# Mutating a nanobody against a Planctomycetaceae phosphatase domain

The target is a Planctomycetaceae protein containing a dual specificity phosphatase catalytic domain.

Target sequence: MREIIPQTLWIGNARDARDVKGVLDLGISAIIDLAMEEPPITFPREIVYCRLPLIDGEENHPPVLQTAIETLMRFIQVEEPTLVACSGGMSRSPAIVAAALSKINAISFDQTIKQIAATGPCDVAPGLWNEIQALLELNK

The binder is a 116-residue nanobody with three binding loops, CDR1, CDR2 and CDR3.

Starting sequence: QLQLVESGGGLVQAGGSMRLSCAASGSIRLSQMGWHRQAPGKQRELVAAIGLIFTNYDDSVKGRFTISRDNTKNTVYLQMNSLKVEDTAVYYCARLAWASGDVDYWGQGTQVTVSS

The predicted pose of the binder on its target:
């Protein structure tokens, strides 16, 4: 699990997200669970749990992609400590985080991915990359 | 209503150093902040920016200027080293609007004058 914005935003894998004690100990209060292939997680009732499942590749439903991006933007805006998790923590989670930060900072998705990749493992599937890029261009 | 107040400007000899400060009246922890400058007869230009996960510099100041911030003090800094006469300008602190890329708050500016 890695911290992208101090005390506010983390990227993690399925193991990180299932470590409920570890999540709570870090003060994380919201989870965006992107892993289509992983079963849902049970959290204490106070935790905001958003399951927005994505395929690691192409053919994602555009409204689900858009909802994941916009939900994360809102959580960052209100300083909700949030973990964004997928199965490996290397494709869907970095991609959604990059898309949200790209919109918040008004910088390109490509540049934002490079900054996230400088902080740790990042290997966004090309199909997912292309779909998010197209979605961001439509919404400008 | 965010207020940005610059300080630290003045007169300095070429080759010298100067540190500008920008005190914000509220939290800047999640803000993209920048320093801009305007030389006489020229348009205001970006000098350095500090975002949530990155810093960026104009090519003319790379290696000489460093942007930083202290979020506990709601303050942004510009450390300027190896100053040149061409760096003479009014320097402005700026905050970018959420998700737009436009500046939504400007400071009043501080004059930096580099003498030969």
């Amino acid at each position: 699990m890695r911290e992208i914005i101090p005390q506010t935003l983390w990227i993690g894998n399925a193991r990180d997200a299932r470590d409920v004690k570890g999540v709570l100990d870090l003060g994380i209060s919201a989870i965006i669970d992107l892993a289509m292939e992983e079963p849902p997680i049970t959290f204490p009732r106070e935790i905001v749990y958003c399951r927005l499942p994505l395929i690691d590749g192409e053919e994602n439903h555009p409204p689900v992609l858009q909802t994941a991006i916009e939900t994360l933007m809102r959580f960052i805006q209100v300083e909700e400590p949030t973990l964004v998790a997928c199965s490996g923590g290397m494709s869907r989670s970095p991609a959604i985080v990059a898309a949200a930060l790209s919109k918040i900072n008004a910088i390109s998705f490509d540049q934002t991915i490079k900054q996230i990749a400088a902080t740790g493992p990042c290997d966004v599937a090309p199909g997912l990359w292309n779909e998010i890029q197209a979605l961001l261009e439509l919404n400008k | 209503q965010l207020q940005l107040v610059e300080s630290g400007g003045g007169l300095v000899q070429a080759g010298g150093s100067m540190r500008l400060s920008c005190a914000a009246s509220g939290s800047i922890r999640l803000s993209q902040m920048g320093w801009h400058r305007q030389a006489p007869g020229k348009q205001r230009e970006l000098v350095a920016a500090i975002g949530l996960i990155f810093t960026n510099y104009d090519d003319s100041v790379k290696g000489r200027f460093t942007i930083s911030r202290d979020n506990t003090k709601n303050t942004v800094y510009l450390q300027m080293n190896s100053l040149k006469v061409e760096d003479t300008a009014v320097y402005y602190c700026a905050r970018l609007a959420w998700a737009s890329g436009d500046v939504d708050y400007w400071g009043q500016g501080t004059q930096v004058t580099v003498s030969s």

The site on the target is largely helical. It combines an N-terminal stretch (I4 to T8) with residues from M73 to E79 and from L101 to T119, mixing hydrophobic and polar side chains. Numbering is sequential along each chain and follows no antibody scheme.

All structures and binding changes here come from a computational model, and none is measured. Each mutant is compared with the parent sequence, meaning the best design up to that point.

## G101S

Scoring places G101S above the parent sequence in predicted binding. In CDR3, glycine and serine alike only graze target A106, but binder Q32 gains a contact with target N105. Serine is less flexible than glycine and may steady the loop. The mutation is carried forward.

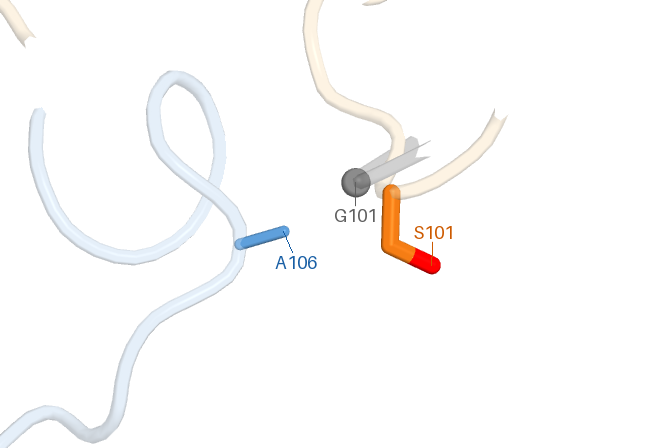
G101S beside target A106, with the old side chain in gray, the new one in orange and the target in blue. In every panel, a dashed line is a polar contact in that particular model; the text follows the consensus of the predictions, so the two can differ.

## A99Y

A99Y is flagged for a predicted loss of affinity. The backbone of A99, in CDR3, hydrogen-bonds to the backbone of target I104. The tyrosine mutant cannot be placed reliably, perhaps because such closely spaced chains leave little room for a ring. Alanine stays.

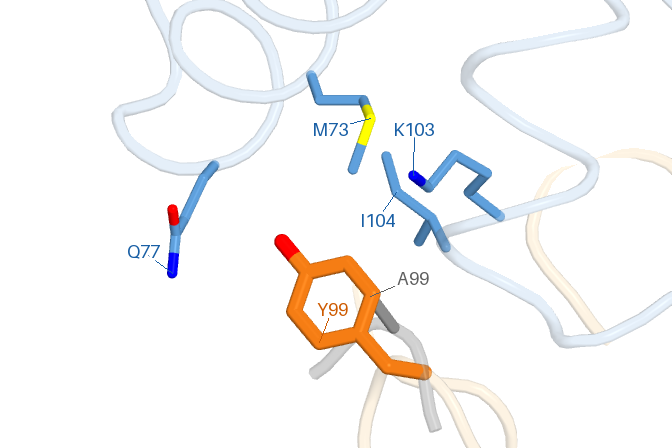
A99Y with target M73, Q77, K103 and I104.

## S101V

The computed change in binding for S101V is negligible. Valine, like serine, only brushes target A106, which suggests that the serine hydroxyl is not essential. The parent sequence keeps S101.

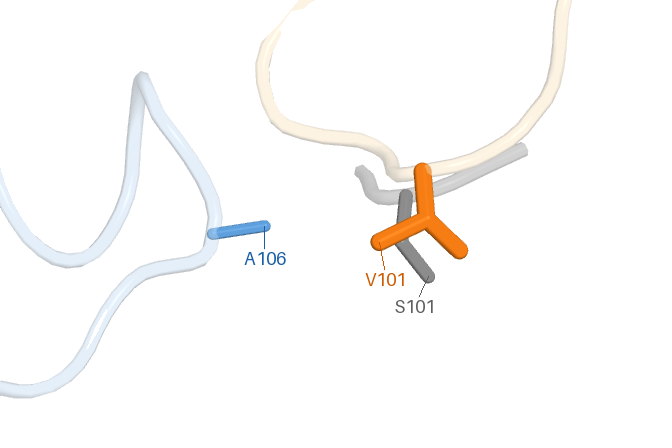
S101V beside target A106.

## L30F

Under L30F, modelled affinity moves sharply downward. L30, in CDR1, rests against target E79, whereas the mutant has no dependable bound structure. Both side chains are hydrophobic, so the larger, rigid ring is the likely difficulty. Leucine is retained.

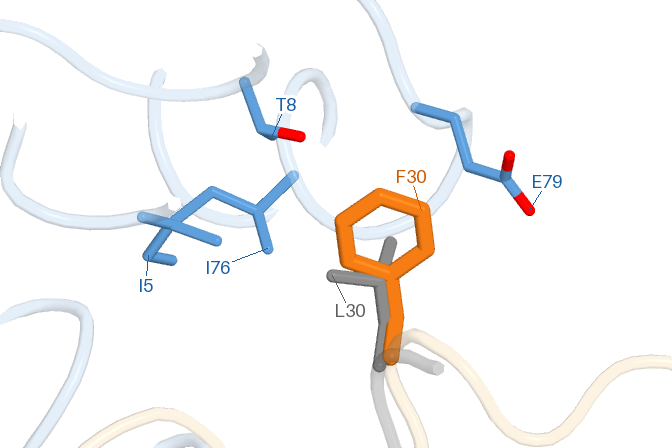
L30F with target I5, T8, I76 and E79.

## R29S

R29S, compared with the parent sequence, is predicted to reduce affinity greatly. From CDR1, R29 forms a salt bridge with target E79 and hydrogen bonds to target T8 and the backbone of P6. The mutant's position on the target is uncertain, but a short, uncharged serine could hardly replace this network. Arginine stays.

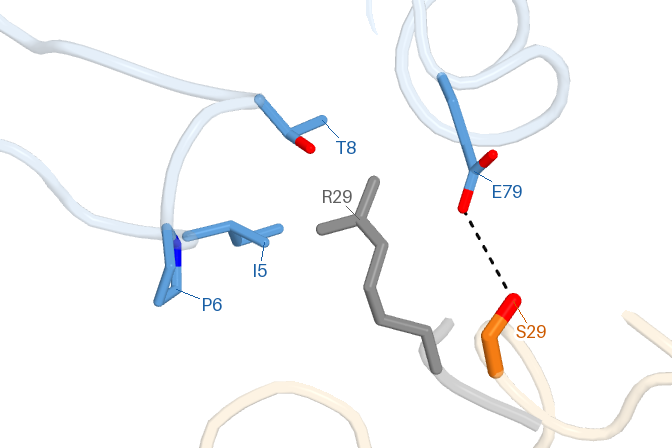
R29S with target I5, P6, T8 and E79.

## S100Q

The S100Q mutant is expected to bind far less readily than the parent sequence. S100, in CDR3, makes only glancing contact with target K103, I104 and A106, and glutamine yields no trustworthy complex. Those light contacts do not explain so large a loss, though the loop may need a small residue here. The mutation is dropped.

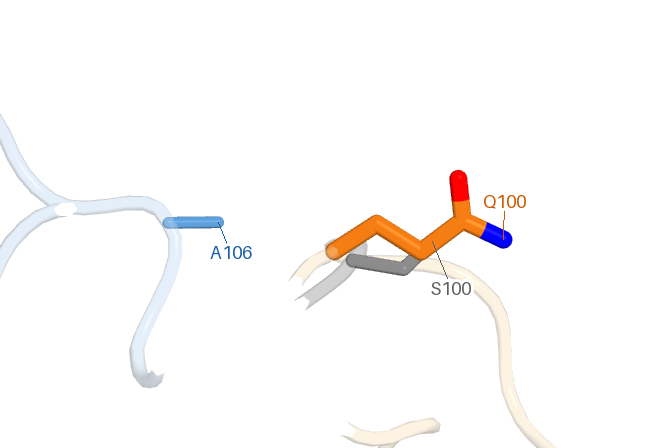
S100Q beside target A106.

## F54L

Scoring puts F54L about level with the parent sequence in predicted binding. F54, in CDR2, lies against target N105, I107 and Q115. Leucine keeps the latter two and trades N105 for Q111, so an aliphatic side chain appears to serve as well as the ring. F54 remains.

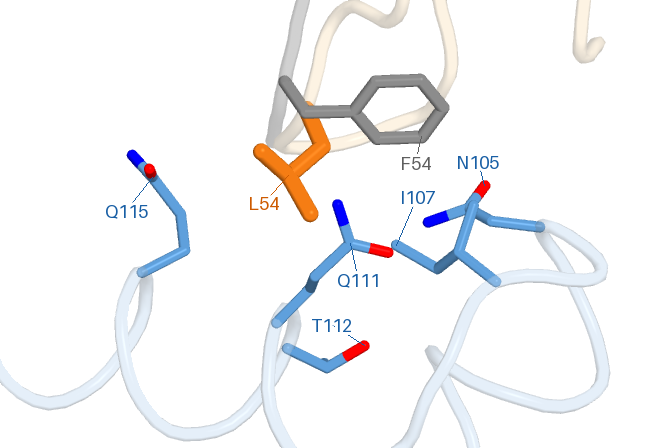
F54L with target N105, I107, Q111 and Q115.

## W98L

W98L is flagged for a large predicted loss of affinity. The CDR3 tryptophan covers target I76, Q77 and I104, and with leucine the model finds no convincing arrangement. Leucine is probably too small to span this largely hydrophobic helical surface. Tryptophan is kept.

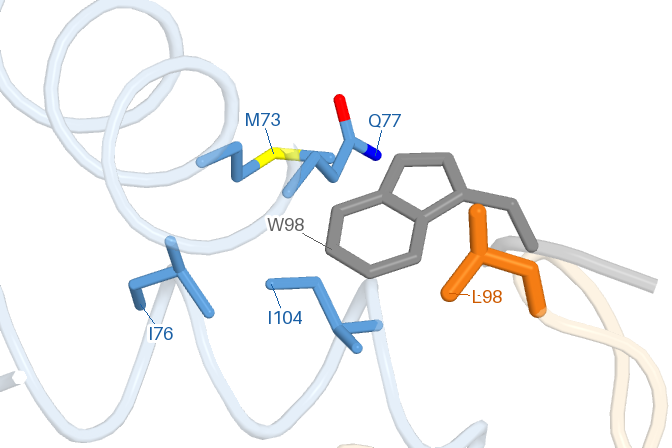
W98L with target M73, I76, Q77 and I104.

## A99F

The computed change in binding for A99F is a steep decrease. Alanine makes its backbone hydrogen bond to target I104, while phenylalanine leaves the binding geometry in doubt. Since tyrosine also loses ground, aromatic bulk is a likelier cause than the tyrosine hydroxyl. A99 stays.

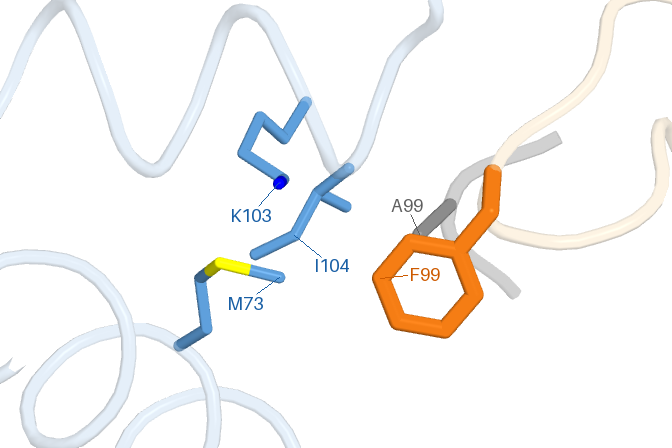
A99F with target M73, K103 and I104.

## F54T

Under F54T, predicted affinity falls. Threonine still meets target I107 and Q115 but loses N105. Elsewhere, binder L52 gains a backbone hydrogen bond to target N105, binder I53 reaches target I116, and binder A99 loses its hydrogen bond to target I104. These mixed changes point to no single cause, and the mutation is set aside.

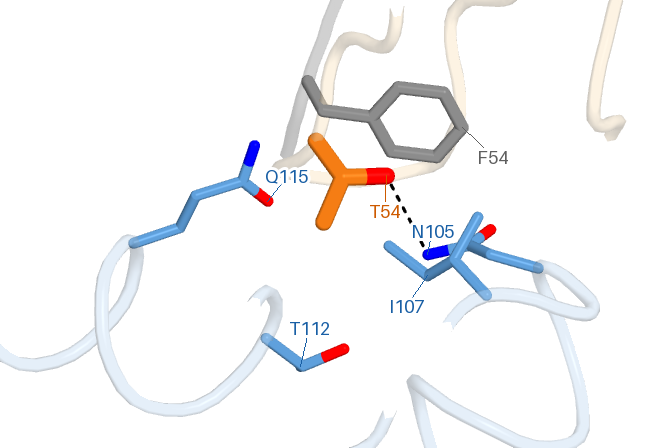
F54T with target N105, I107, T112 and Q115.

## Q32I

Scoring ranks Q32I above the parent sequence in predicted binding. Q32, in CDR1, lies against target N105 and hydrogen-bonds to its backbone, while isoleucine keeps only the packing. Binder L52 gains contact with target I104 and a backbone hydrogen bond to N105, and binder A99 loses its bond to I104.

A closer fit of CDR2 may outweigh the lost bonds. However, F54T shows the same exchange of backbone bonds with the opposite outcome, so that exchange alone cannot explain the gain. Q32I is carried forward.

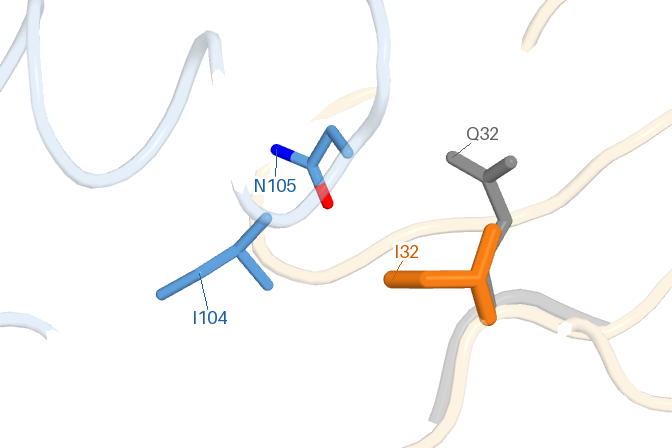
Q32I with target I104 and N105.

## I32V

I32V is flagged for a predicted gain in affinity. Both residues sit against target N105, so the contacts do not account for the difference. Valine keeps the branched, nonpolar shape with one carbon fewer and may simply fit more easily. V32 enters the parent sequence.

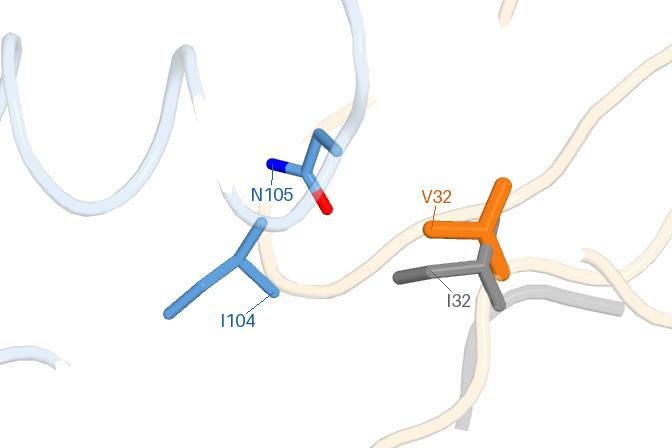
I32V with target I104 and N105.

## A99Y in the V32 background

The computed change in binding for A99Y in this background is a large decrease. A99 now only skims target M73, K103 and I104, and tyrosine again gives an unreliable complex. Because this parent sequence already lacks the A99 backbone hydrogen bond, crowding is a better explanation than loss of that bond. Alanine is retained.

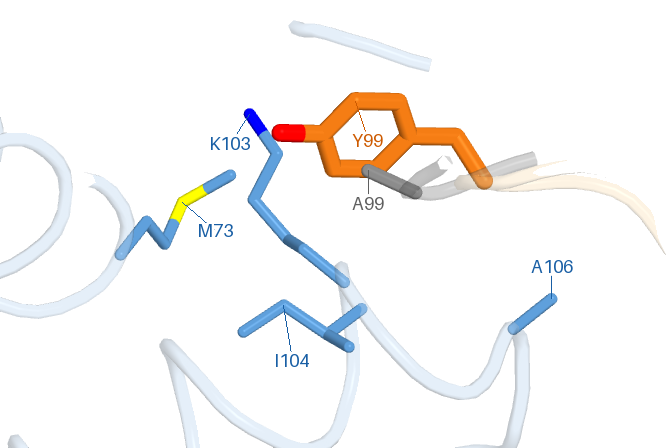
A99Y with target M73, K103, I104 and A106.

## S100I

Under S100I, modelled affinity drops steeply. Serine lightly touches target K103 and A106, and the mutant cannot be positioned with confidence. Polar glutamine and nonpolar isoleucine both fare badly, suggesting that serine's small size or its influence on loop shape matters. S100 stays.

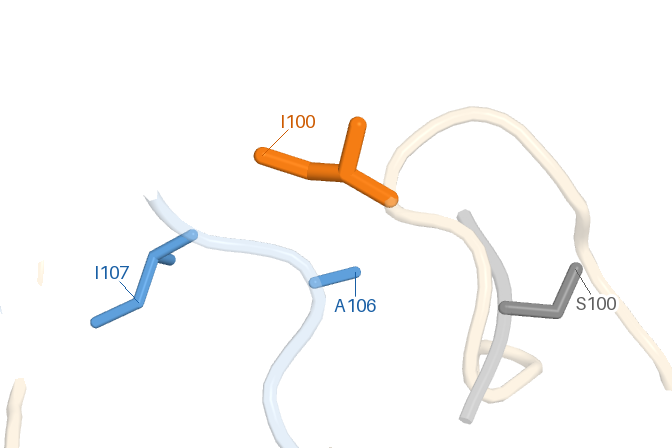
S100I laid onto the pose of the parent sequence, with target A106 and I107.

## I53L

I53L, compared with the parent sequence, is predicted to enhance affinity. In CDR2, isoleucine contacts target I4 and L101, whereas leucine lies along the helix bearing target Q115, I116 and T119. Binder W98 also gains contact with target M73. The two residues are isomers, so the benefit probably comes from where the side chain branches. The mutation is carried forward.

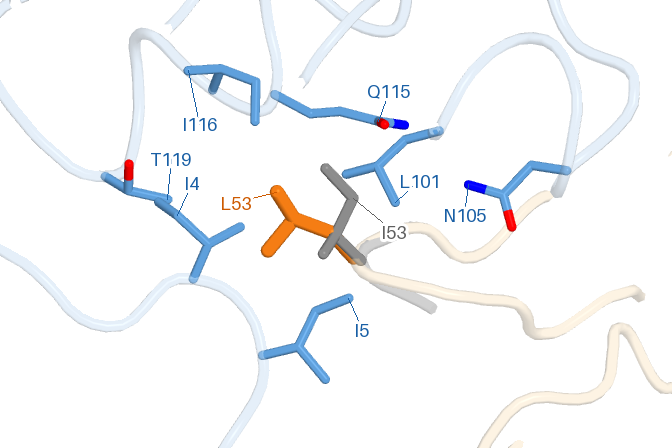
I53L with target I4, L101, Q115, I116 and T119.

## G51V

The G51V mutant is expected to bind much less readily than the parent sequence. G51, in CDR2, just reaches target N105, and valine gives no reliable binding mode. An added side chain may crowd N105 or prevent a backbone conformation that glycine allows. Glycine is kept.

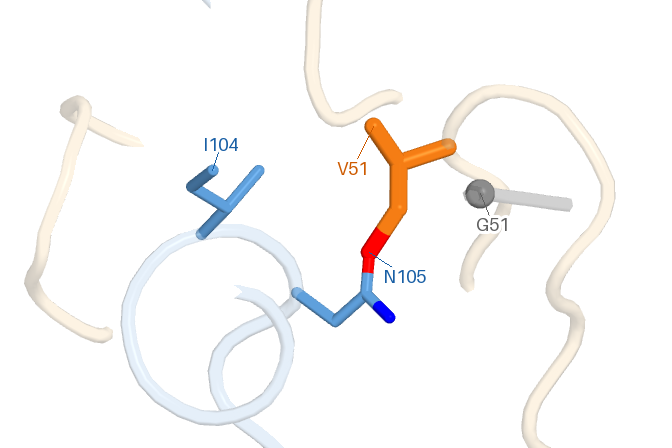
G51V with target I104 and N105.

## F54G

Scoring leaves F54G roughly level with the parent sequence in predicted binding. Contacts with target N105 and I107 give way to a faint touch on Q115. Binder L53 picks up target I4 and L101, while binder W98 loses target M73. Repacking by L53 may compensate for the missing ring. The parent sequence keeps F54.

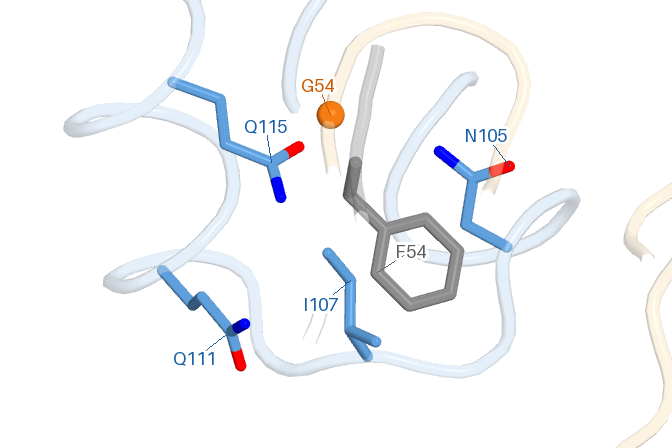
F54G with target N105, I107, Q111 and Q115.

## Q32V, I53L and G101S together

The best design carries G101S, Q32V (by way of Q32I) and I53L. Its predicted binding is far better than that of the starting sequence, and its interface is modelled with confidence.

Final sequence: QLQLVESGGGLVQAGGSMRLSCAASGSIRLSVMGWHRQAPGKQRELVAAIGLLFTNYDDSVKGRFTISRDNTKNTVYLQMNSLKVEDTAVYYCARLAWASSDVDYWGQGTQVTVSS

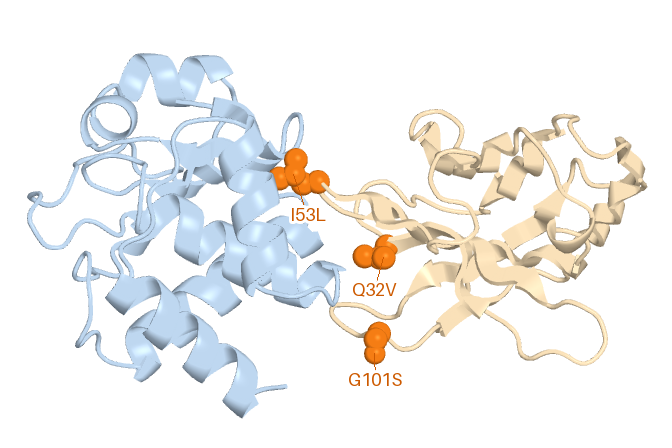
The final complex, with the target in pale blue, the binder in pale orange and the side chains that differ from the start as orange spheres.

## What this target wants from a binder

The predictions favor an interface built from all three binder loops. In CDR1, R29 supplies a long, positive side chain for target P6, T8 and E79, and L30 fits against target I76 and E79. In CDR2, L52 contacts target I5, L101 and I104 and makes a backbone hydrogen bond to N105, although no mutant tests it. Leucine is preferred to isoleucine at binder position 53, facing target Q115, I116 and T119. In CDR3, the broad ring of W98 spans target M73, I76, Q77 and I104.

Elsewhere on the binder, the predictions favor a compact, nonpolar valine at 32 and serine over glycine at 101, where valine does about as well. Position 54 is more permissive, accepting leucine or glycine in the backgrounds tried, though threonine ranks lower.

The predictions disfavor shrinking binder R29 or W98, placing aromatic rings at 30 or 99, and enlarging G51 or S100. Binder positions 51, 99 and 100 make little contact with the target, yet appear to be best kept small.